# Editing a minibinder against a DUF4334 domain-containing protein

The target is a DUF4334 domain-containing protein from Pseudomonadota.

Target sequence: MNTKEKFEQLKSTQGLNDEVLLDFFDSLSPVTIDGALGRWQGGDFKTGHWGNDALTGMKWYGKWYRSKLDAVPLVCYDEQGRLFSNKIMKGEASLWEVAFRGKVSTTMIYDGVPIYDHLRKVDDNTLFGIMDGKSFEGQLPDIIDNGKYYFFYLERVDGFPVEFV

Starting binder sequence: SLAARRARAIARLTRAAELGVDTEDILQFIYSIARGVGIEVQPEIDADGRRRVRLRYRQDGRDIELIVRLQ

Predicted starting complex, target first:
């Protein structure tokens, strides 16, 4: 089974545990910053991490990586059904090459919060990600929720389905 | 379960209020978790100018409404 076929199998599987998702992440090749650029429709794996509910609550569509220092992490629907850059996390983001779990790959770093999205490549049009980060003791939910990461994926789109404002 | 996730979302907001969190970005993030589990979240200012959050949802055939006072 090739990497993309395994990704599609995981997307369609109910009741996945985080160990299976983490093993898959570890098996993936790095992605370069240039390889991460573009417009992405996002999704996540419903493991019960609080991020599942948070992104639903903010109507998250995906991400738009325009350049190294110009990355939109939270492209969300507004009340009028348009897309916008949601600044709920005190700004936007940037892209860096970071060592994580034995490989150097692209990590998206939020401007205003200590949250780090580590990316790996499923294929040229598909990225797999882990939200890592530093705990905000008593202020926000722990980024590593009971020892478990938030797992997401990005699927490249040629353009957004509606106006981006 | 949905009920359990709602209880956790409400507990997160209550804990933030107890700690005196008034940073708008942090509050909006906590609200998004609650909205993600079907809770209507309505920030308000009362007559004394004090901040509060009205929560509404339907569960087990009942309409539930809670008020969380912020500091």
């Amino acid at each position: 089974m090739n990497t993309k076929e395994k990704f599609e199998q995981l997307k369609s599987t109910q009741g996945l545990n985080d160990e299976v998702l983490l093993d898959f992440f570890d098996s993936l090749s790095p992605v370069t910053i240039d390889g991460a650029l573009g417009r992405w429709q996002g999704g996540d794996f419903k493991t019960g991490h609080w991020g599942n509910d948070a992104l639903t609550g903010m109507k998250w569509y995906g991400k738009w990586y325009r350049s190294k220092l110009d990355a939109v992490p939270l492209v969300c629907y507004d009340e009028q059904g348009r897309l916008f850059s949601n600044k709920i996390m005190k700004g936007e983001a940037s892209l860096w090459e970071v060592a994580f779990r034995g490989k150097v790959s692209t990590t998206m770093i939020y401007d205003g919060v200590p949250i780090y999205d580590h990316l790996r490549k499923v294929d040229d049009n598909t990225l797999f990600g882990i939200m890592d980060g530093k705990s905000f003791e008593g202020q926000l939910p722990d980024i590593i929720d009971n020892g478990k990461y938030y797992f997401f994926y990005l699927e490249r789109v040629d353009g957004f389905p509606v106006e981006f404002v | 379960s949905l009920a359990a996730r709602r209880a956790r979302a409400i507990a997160r907001l209550t804990r933030a209020a107890e700690l005196g969190v008034d940073t708008e970005d942090i509050l909006q993030f906590i609200y998004s978790i609650a909205r993600g589990v079907g809770i209507e979240v309505q920030p308000e200012i009362d007559a004394d100018g004090r901040r509060r959050v009205r929560l509404r949802y339907r569960q087990d055939g009942r309409d539930i409404e809670l008020i969380v006072r912020l500091q």

All structures and binding outcomes here are computed predictions, and none comes from an experiment.

## Trial 1: Leucine in place of Arg5

Arg5, in the binder's first helix, forms a salt bridge with target Asp53. The Leu5 variant is predicted to bind less strongly than the parent sequence, meaning the best design so far. The model cannot place it on the target with confidence, so the loss of the charge pair is only a plausible cause. Arg5 stays.

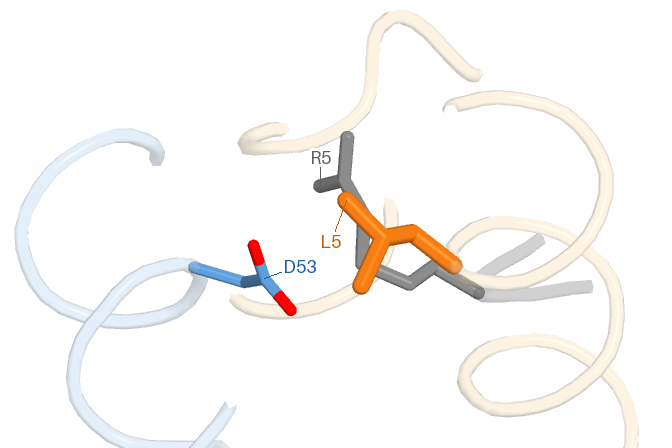
Leucine (orange) in place of binder Arg5 (gray), with target Asp53 (blue). Only one of the repeated predictions is pictured each time, with dashes for its possible hydrogen bonds; the discussion ignores those that don't recur across predictions.

## Trial 2: Aspartate in place of Thr23

Thr23, in a binder loop, only grazes target Lys90. In the Asp23 variant, predicted binding is far stronger than in the parent sequence. The new carboxylate forms a salt bridge with that lysine, and this pairing, unavailable to neutral threonine, probably explains the gain. Asp23 is carried forward.

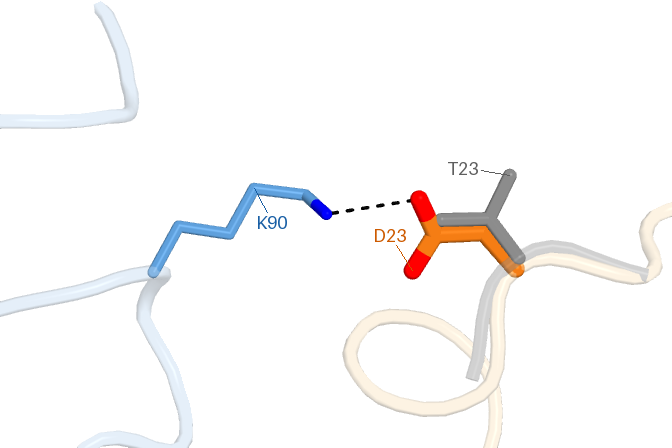
Aspartate in place of Thr23, with target Lys90.

## Trial 3: Leucine in place of Arg12

Arg12, in the binder's first helix, lies against target Trp50 and Pro141 and pairs with target Asp145. The Leu12 variant gains predicted affinity. Leucine retains only the proline contact, while binder Arg8 settles against target Trp50. A compact nonpolar group may suit the proline ring and leave room for Arg8. Leu12 joins the parent sequence.

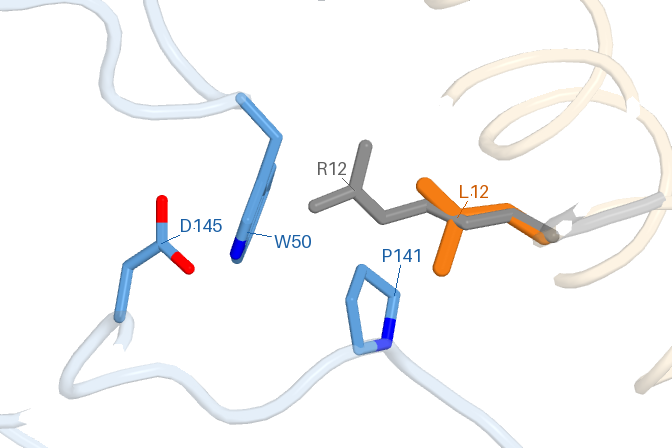
Leucine in place of Arg12, with target Trp50, Pro141 and Asp145.

## Trial 4: Serine in place of Arg8

From the first helix, binder Arg8 now touches target Trp50, hydrogen-bonds to the backbone of target Gly48 and pairs with target Asp145. The Ser8 variant is expected to bind far less strongly than the parent sequence. Serine makes no lasting target contact, presumably because it is too short. Arg8 stays.

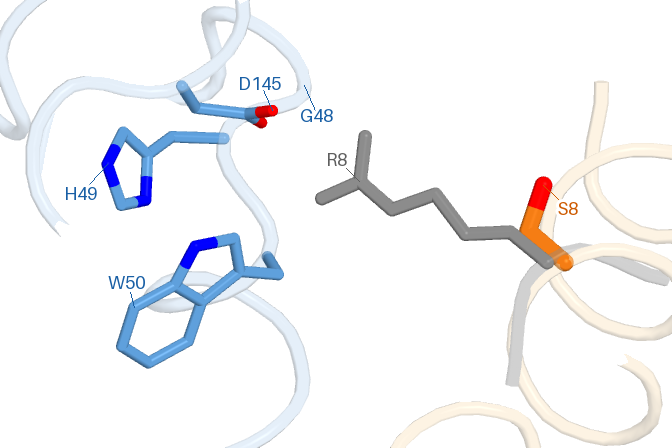
Serine in place of Arg8, with target Gly48, Trp50 and Asp145.

## Trial 5: Asparagine in place of Arg8

This edit offers an amide where binder Arg8 meets target Gly48, Trp50 and Asp145. In the Asn8 variant, modelled binding is far weaker than in the parent sequence. Asparagine finds no stable partner either, suggesting that polarity cannot replace arginine's reach and charge. The edit is dropped.

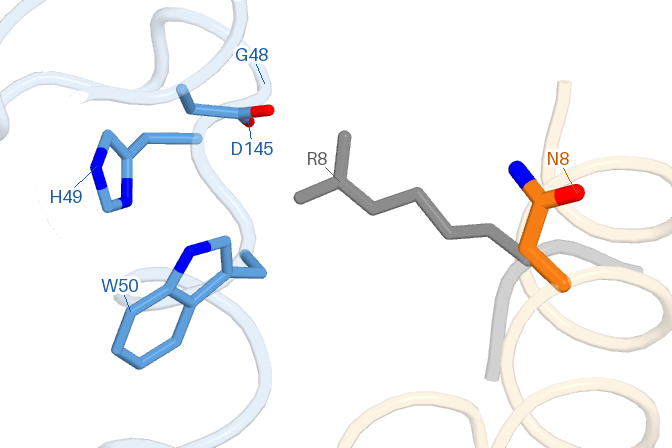
Asparagine in place of Arg8, with target Gly48, Trp50 and Asp145.

## Trial 6: Leucine in place of Ile33

Ile33, in the binder's second helix, rests on target Trp50 and Ala54. The Leu33 variant roughly keeps its predicted affinity. Leucine holds both contacts and adds target Asp53, with some rearrangement elsewhere. This patch appears to accept either nonpolar isomer, and the parent sequence retains Ile33.

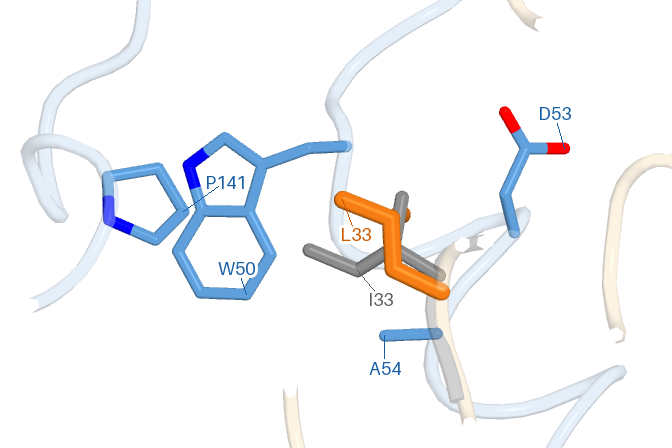
Leucine in place of Ile33, with target Trp50, Asp53 and Ala54.

## Trial 7: Tryptophan in place of Ser32

Ser32, in the binder's second helix, sits against Gly57 in a target helix. The Trp32 variant is predicted to bind far less strongly than the parent sequence. Tryptophan touches target Gly57, Met58, Asn86 and Ile88, while binder Phe29 loses its contact with that isoleucine. The large ring probably crowds a place where the helices approach closely. Ser32 stays.

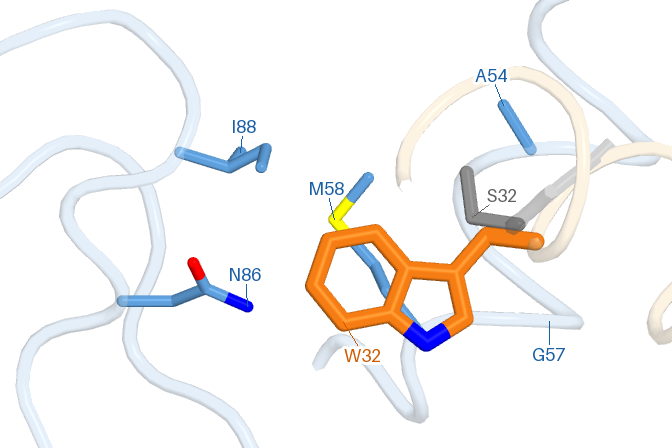
Tryptophan in place of Ser32, with target Gly57, Met58, Asn86 and Ile88.

## Trial 8: Valine in place of Phe29

Phe29, in the binder's second helix, spreads across target Trp50, Ala54, Met58, Ile88, Met89, Leu140 and Pro141. In the Val29 variant, computed binding is stronger than in the parent sequence. Valine touches only target Ile88 and Leu140, and binder Arg8 lets go of target Gly48 and Trp50. These losses do not explain the gain, though a smaller side chain may let the helix seat more comfortably. Val29 is carried forward.

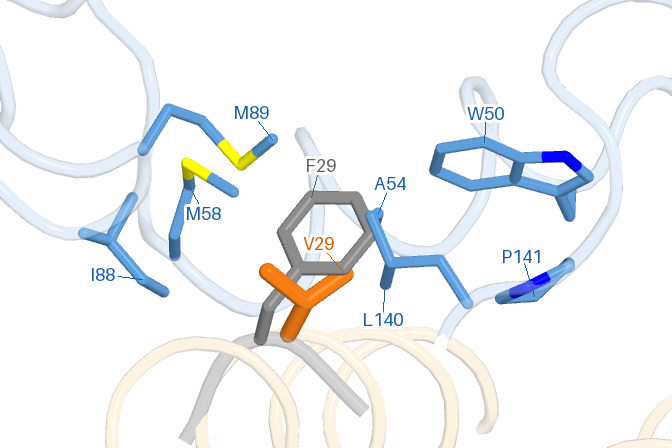
Valine in place of Phe29, with target residues including Trp50, Ile88 and Leu140.

## Trial 9: Leucine in place of Ile30

Ile30, in the binder's second helix, just brushes target Gln139. The Leu30 variant holds about the same predicted affinity. Leucine leans on target Pro141, but this contact apparently adds little. Ile30 remains.

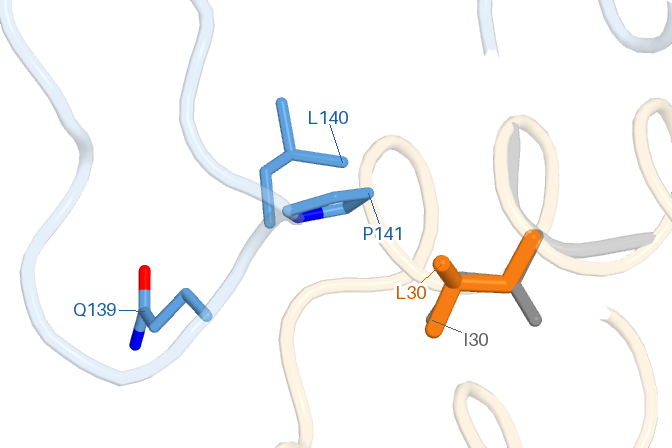
Leucine in place of Ile30, with target Gln139, Leu140 and Pro141.

## Trial 10: Tyrosine in place of Arg5

Binder Arg5 still pairs with target Asp53. The Tyr5 variant is expected to bind far less strongly than the parent sequence. Tyrosine lies against target Gly48, while binder Arg8 bonds to that glycine's backbone and takes over the aspartate. This rearrangement seems unable to make up for the missing charge, and Arg5 is kept.

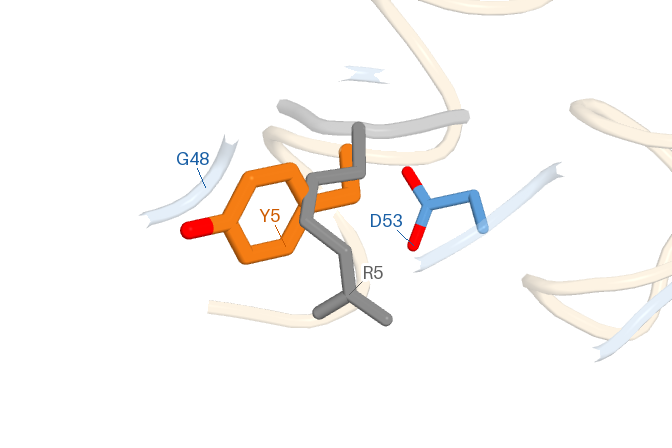
Tyrosine in place of Arg5, with target Gly48 and Asp53.

## Trial 11: Asparagine in place of Ile26

Ile26, in the binder's second helix, nestles against Gln139 and Leu140 in a target loop. In the Asn26 variant, predicted binding is far weaker than in the parent sequence. The amide hardly meets either residue, so lost nonpolar packing is the likely cause. Binder Arg35 also comes near target Lys59, which may add repulsion. Ile26 stays.

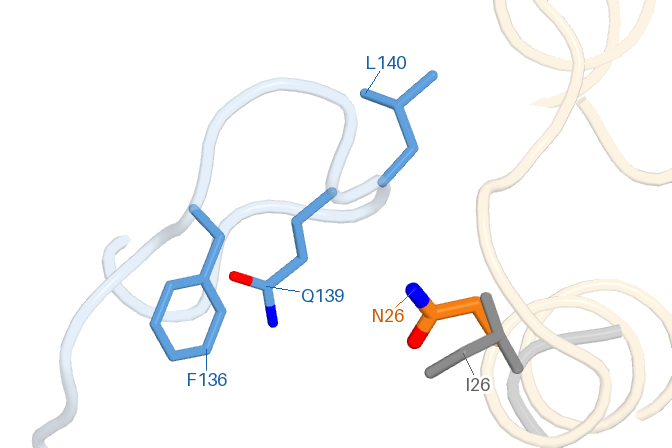
Asparagine in place of Ile26, with target Gln139 and Leu140.

## Trial 12: Phenylalanine in place of Ser32

Binder Ser32 now contacts target Ala54, Gly57 and Met58. The Phe32 variant loses predicted affinity. The ring keeps those contacts and adds target Ile88, so contacts alone do not account for the loss. As with tryptophan, bulk may hinder the close approach of the helices. The edit is dropped.

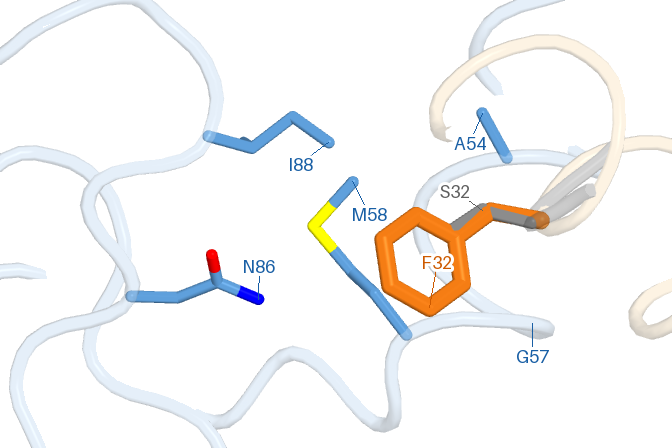
Phenylalanine in place of Ser32, with target Ala54, Gly57, Met58 and Ile88.

## Trial 13: Arginine in place of Val37

Val37, in the binder's second helix, rests against target Asp53. The Arg37 variant is modelled as binding far less strongly than the parent sequence. Arginine keeps the contact and forms a salt bridge with the aspartate, but the binder shifts on the target. Accommodating the long side chain probably costs more than the charge pair returns. Val37 stays.

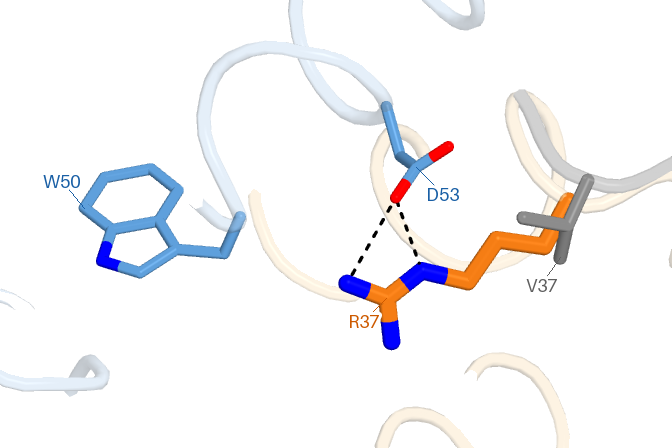
Arginine in place of Val37, with target Trp50 and Asp53.

## Trial 14: Tyrosine in place of Val37

This edit puts an aromatic ring where binder Val37 meets target Asp53. In the Tyr37 variant, computed binding is far weaker than in the parent sequence. No reliable bound arrangement emerges, so there are no contacts to interpret, although limited room would fit both this result and that of arginine. The edit is dropped.

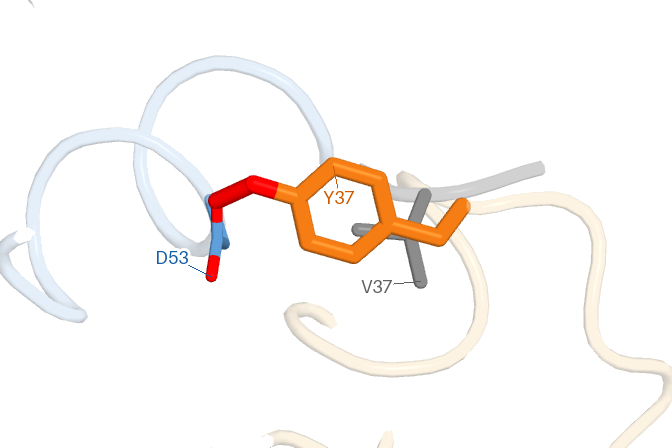
Tyrosine in place of Val37, with target Asp53.

## Trial 15: Serine in place of Ile26

Here a small hydroxyl side chain replaces binder Ile26, which lies against target Gln139 and Leu140. The Ser26 variant loses a great deal of predicted affinity. Serine hydrogen-bonds to the backbone of target Leu140, and binder Val29 trades target Ile88 for Trp50 and Pro141. The hydrogen bond appears a poor exchange for nonpolar packing. Ile26 is kept.

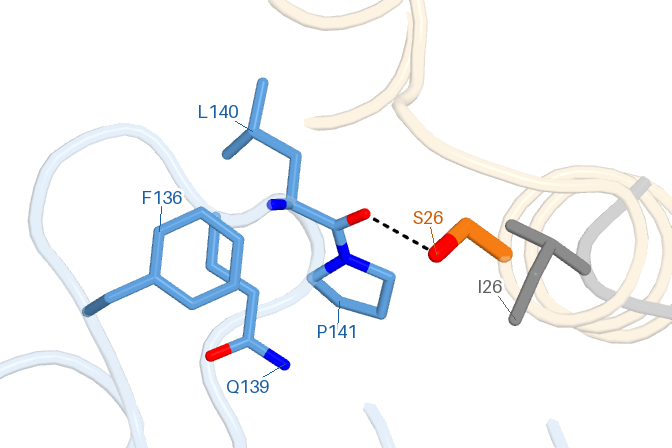
Serine in place of Ile26, with target Gln139, Leu140 and Pro141.

## Trial 16: Aspartate in place of Ile26

This edit brings a negative charge to where binder Ile26 meets target Gln139 and Leu140. The Asp26 variant is predicted to bind far less strongly than the parent sequence. Aspartate only skims target Lys90 and Leu140, and binder Asp25 loses its salt bridge to that lysine. Again the likely cause is a polar group where nonpolar packing is needed. Ile26 stays.

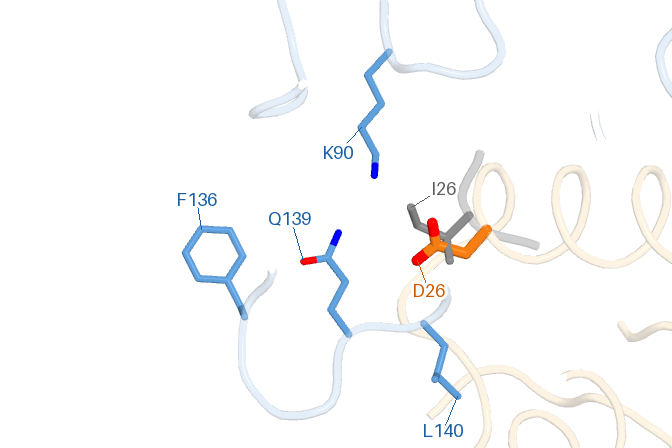
Aspartate in place of Ile26, with target Lys90, Gln139 and Leu140.

## Trial 17: Methionine in place of Arg5

Methionine offers a long, flexible, neutral chain where binder Arg5 pairs with target Asp53. In the Met5 variant, modelled binding is far weaker than in the parent sequence. Methionine scarcely contacts the aspartate. Together with leucine and tyrosine, it suggests that this position depends on positive charge. Arg5 remains.

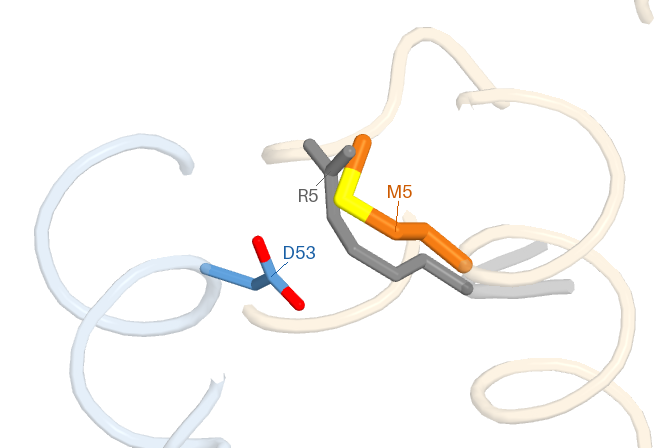
Methionine in place of Arg5, with target Asp53.

## Trial 18: Tryptophan in place of Asp23

Asp23, in the binder loop, forms a salt bridge with target Lys90. The Trp23 variant loses predicted affinity. The ring makes only glancing contact with target Gly138 and Gln139, probably too little to repay the lost charge pair. Asp23 is kept.

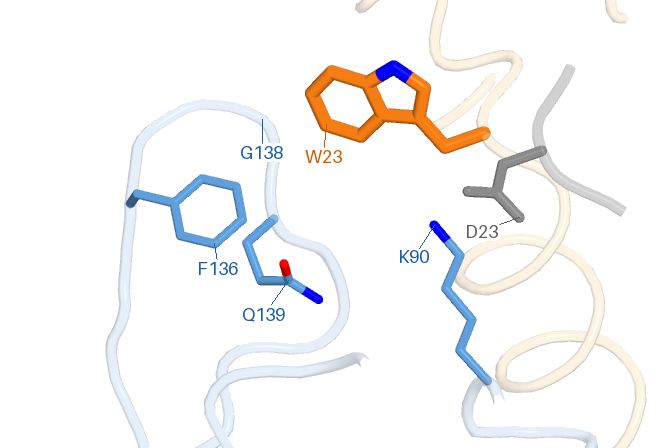
Tryptophan in place of Asp23, with target Lys90, Gly138 and Gln139.

## Trial 19: Histidine in place of Arg8

In the current parent sequence, binder Arg8 holds only its salt bridge with target Asp145. The His8 variant is expected to bind far less strongly. Histidine, shorter and mostly uncharged, keeps no consistent target contact, which suggests that the salt bridge matters even without arginine's earlier contacts. Arg8 stays.

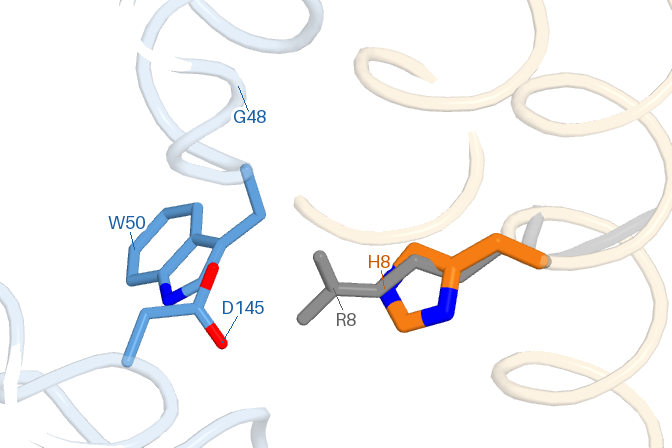
Histidine in place of Arg8, with target Gly48, Trp50 and Asp145.

## The resulting design

The best design in the series carries leucine in place of Arg12, aspartate in place of Thr23 and valine in place of Phe29. It is predicted to bind far more strongly than the starting sequence, with a confidently modelled interface.

Final binder sequence: SLAARRARAIALLTRAAELGVDDEDILQVIYSIARGVGIEVQPEIDADGRRRVRLRYRQDGRDIELIVRLQ

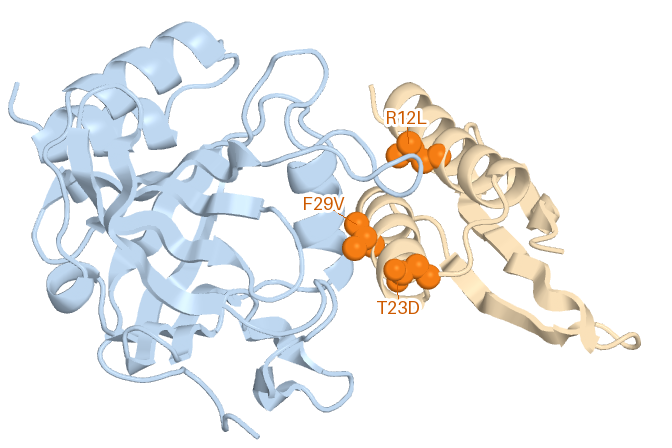
The whole final complex, with the target in pale blue, the binder in pale orange and the side chains that differ from the start as orange spheres.

## What this target wants from a binder

The predictions favor complementary charges at specific places: binder Arg5 for target Asp53, binder Arg8 for target Asp145, and binder Asp23 for target Lys90, which binder Asp25 also engages. Every replacement tried at positions 5, 8 and 23 for these charged residues weakens predicted binding.

They also favor aliphatic side chains of modest size. On the binder, Leu12 meets target Pro141, Ile26 meets target Gln139 and Leu140, Val29 meets target Ile88 and Leu140, and Ile33 meets target Trp50 and Ala54. Leucine serves about as well as isoleucine at binder positions 30 and 33. Small residues, Ser32 and Val37, suit the binder positions facing target Gly57 and Asp53.

The edits to avoid, by these predictions, are those that remove the paired charges, make binder position 26 polar, or put aromatic rings at 29 and 32 or large side chains at 37. A residue that touches more of this target does not necessarily improve predicted binding.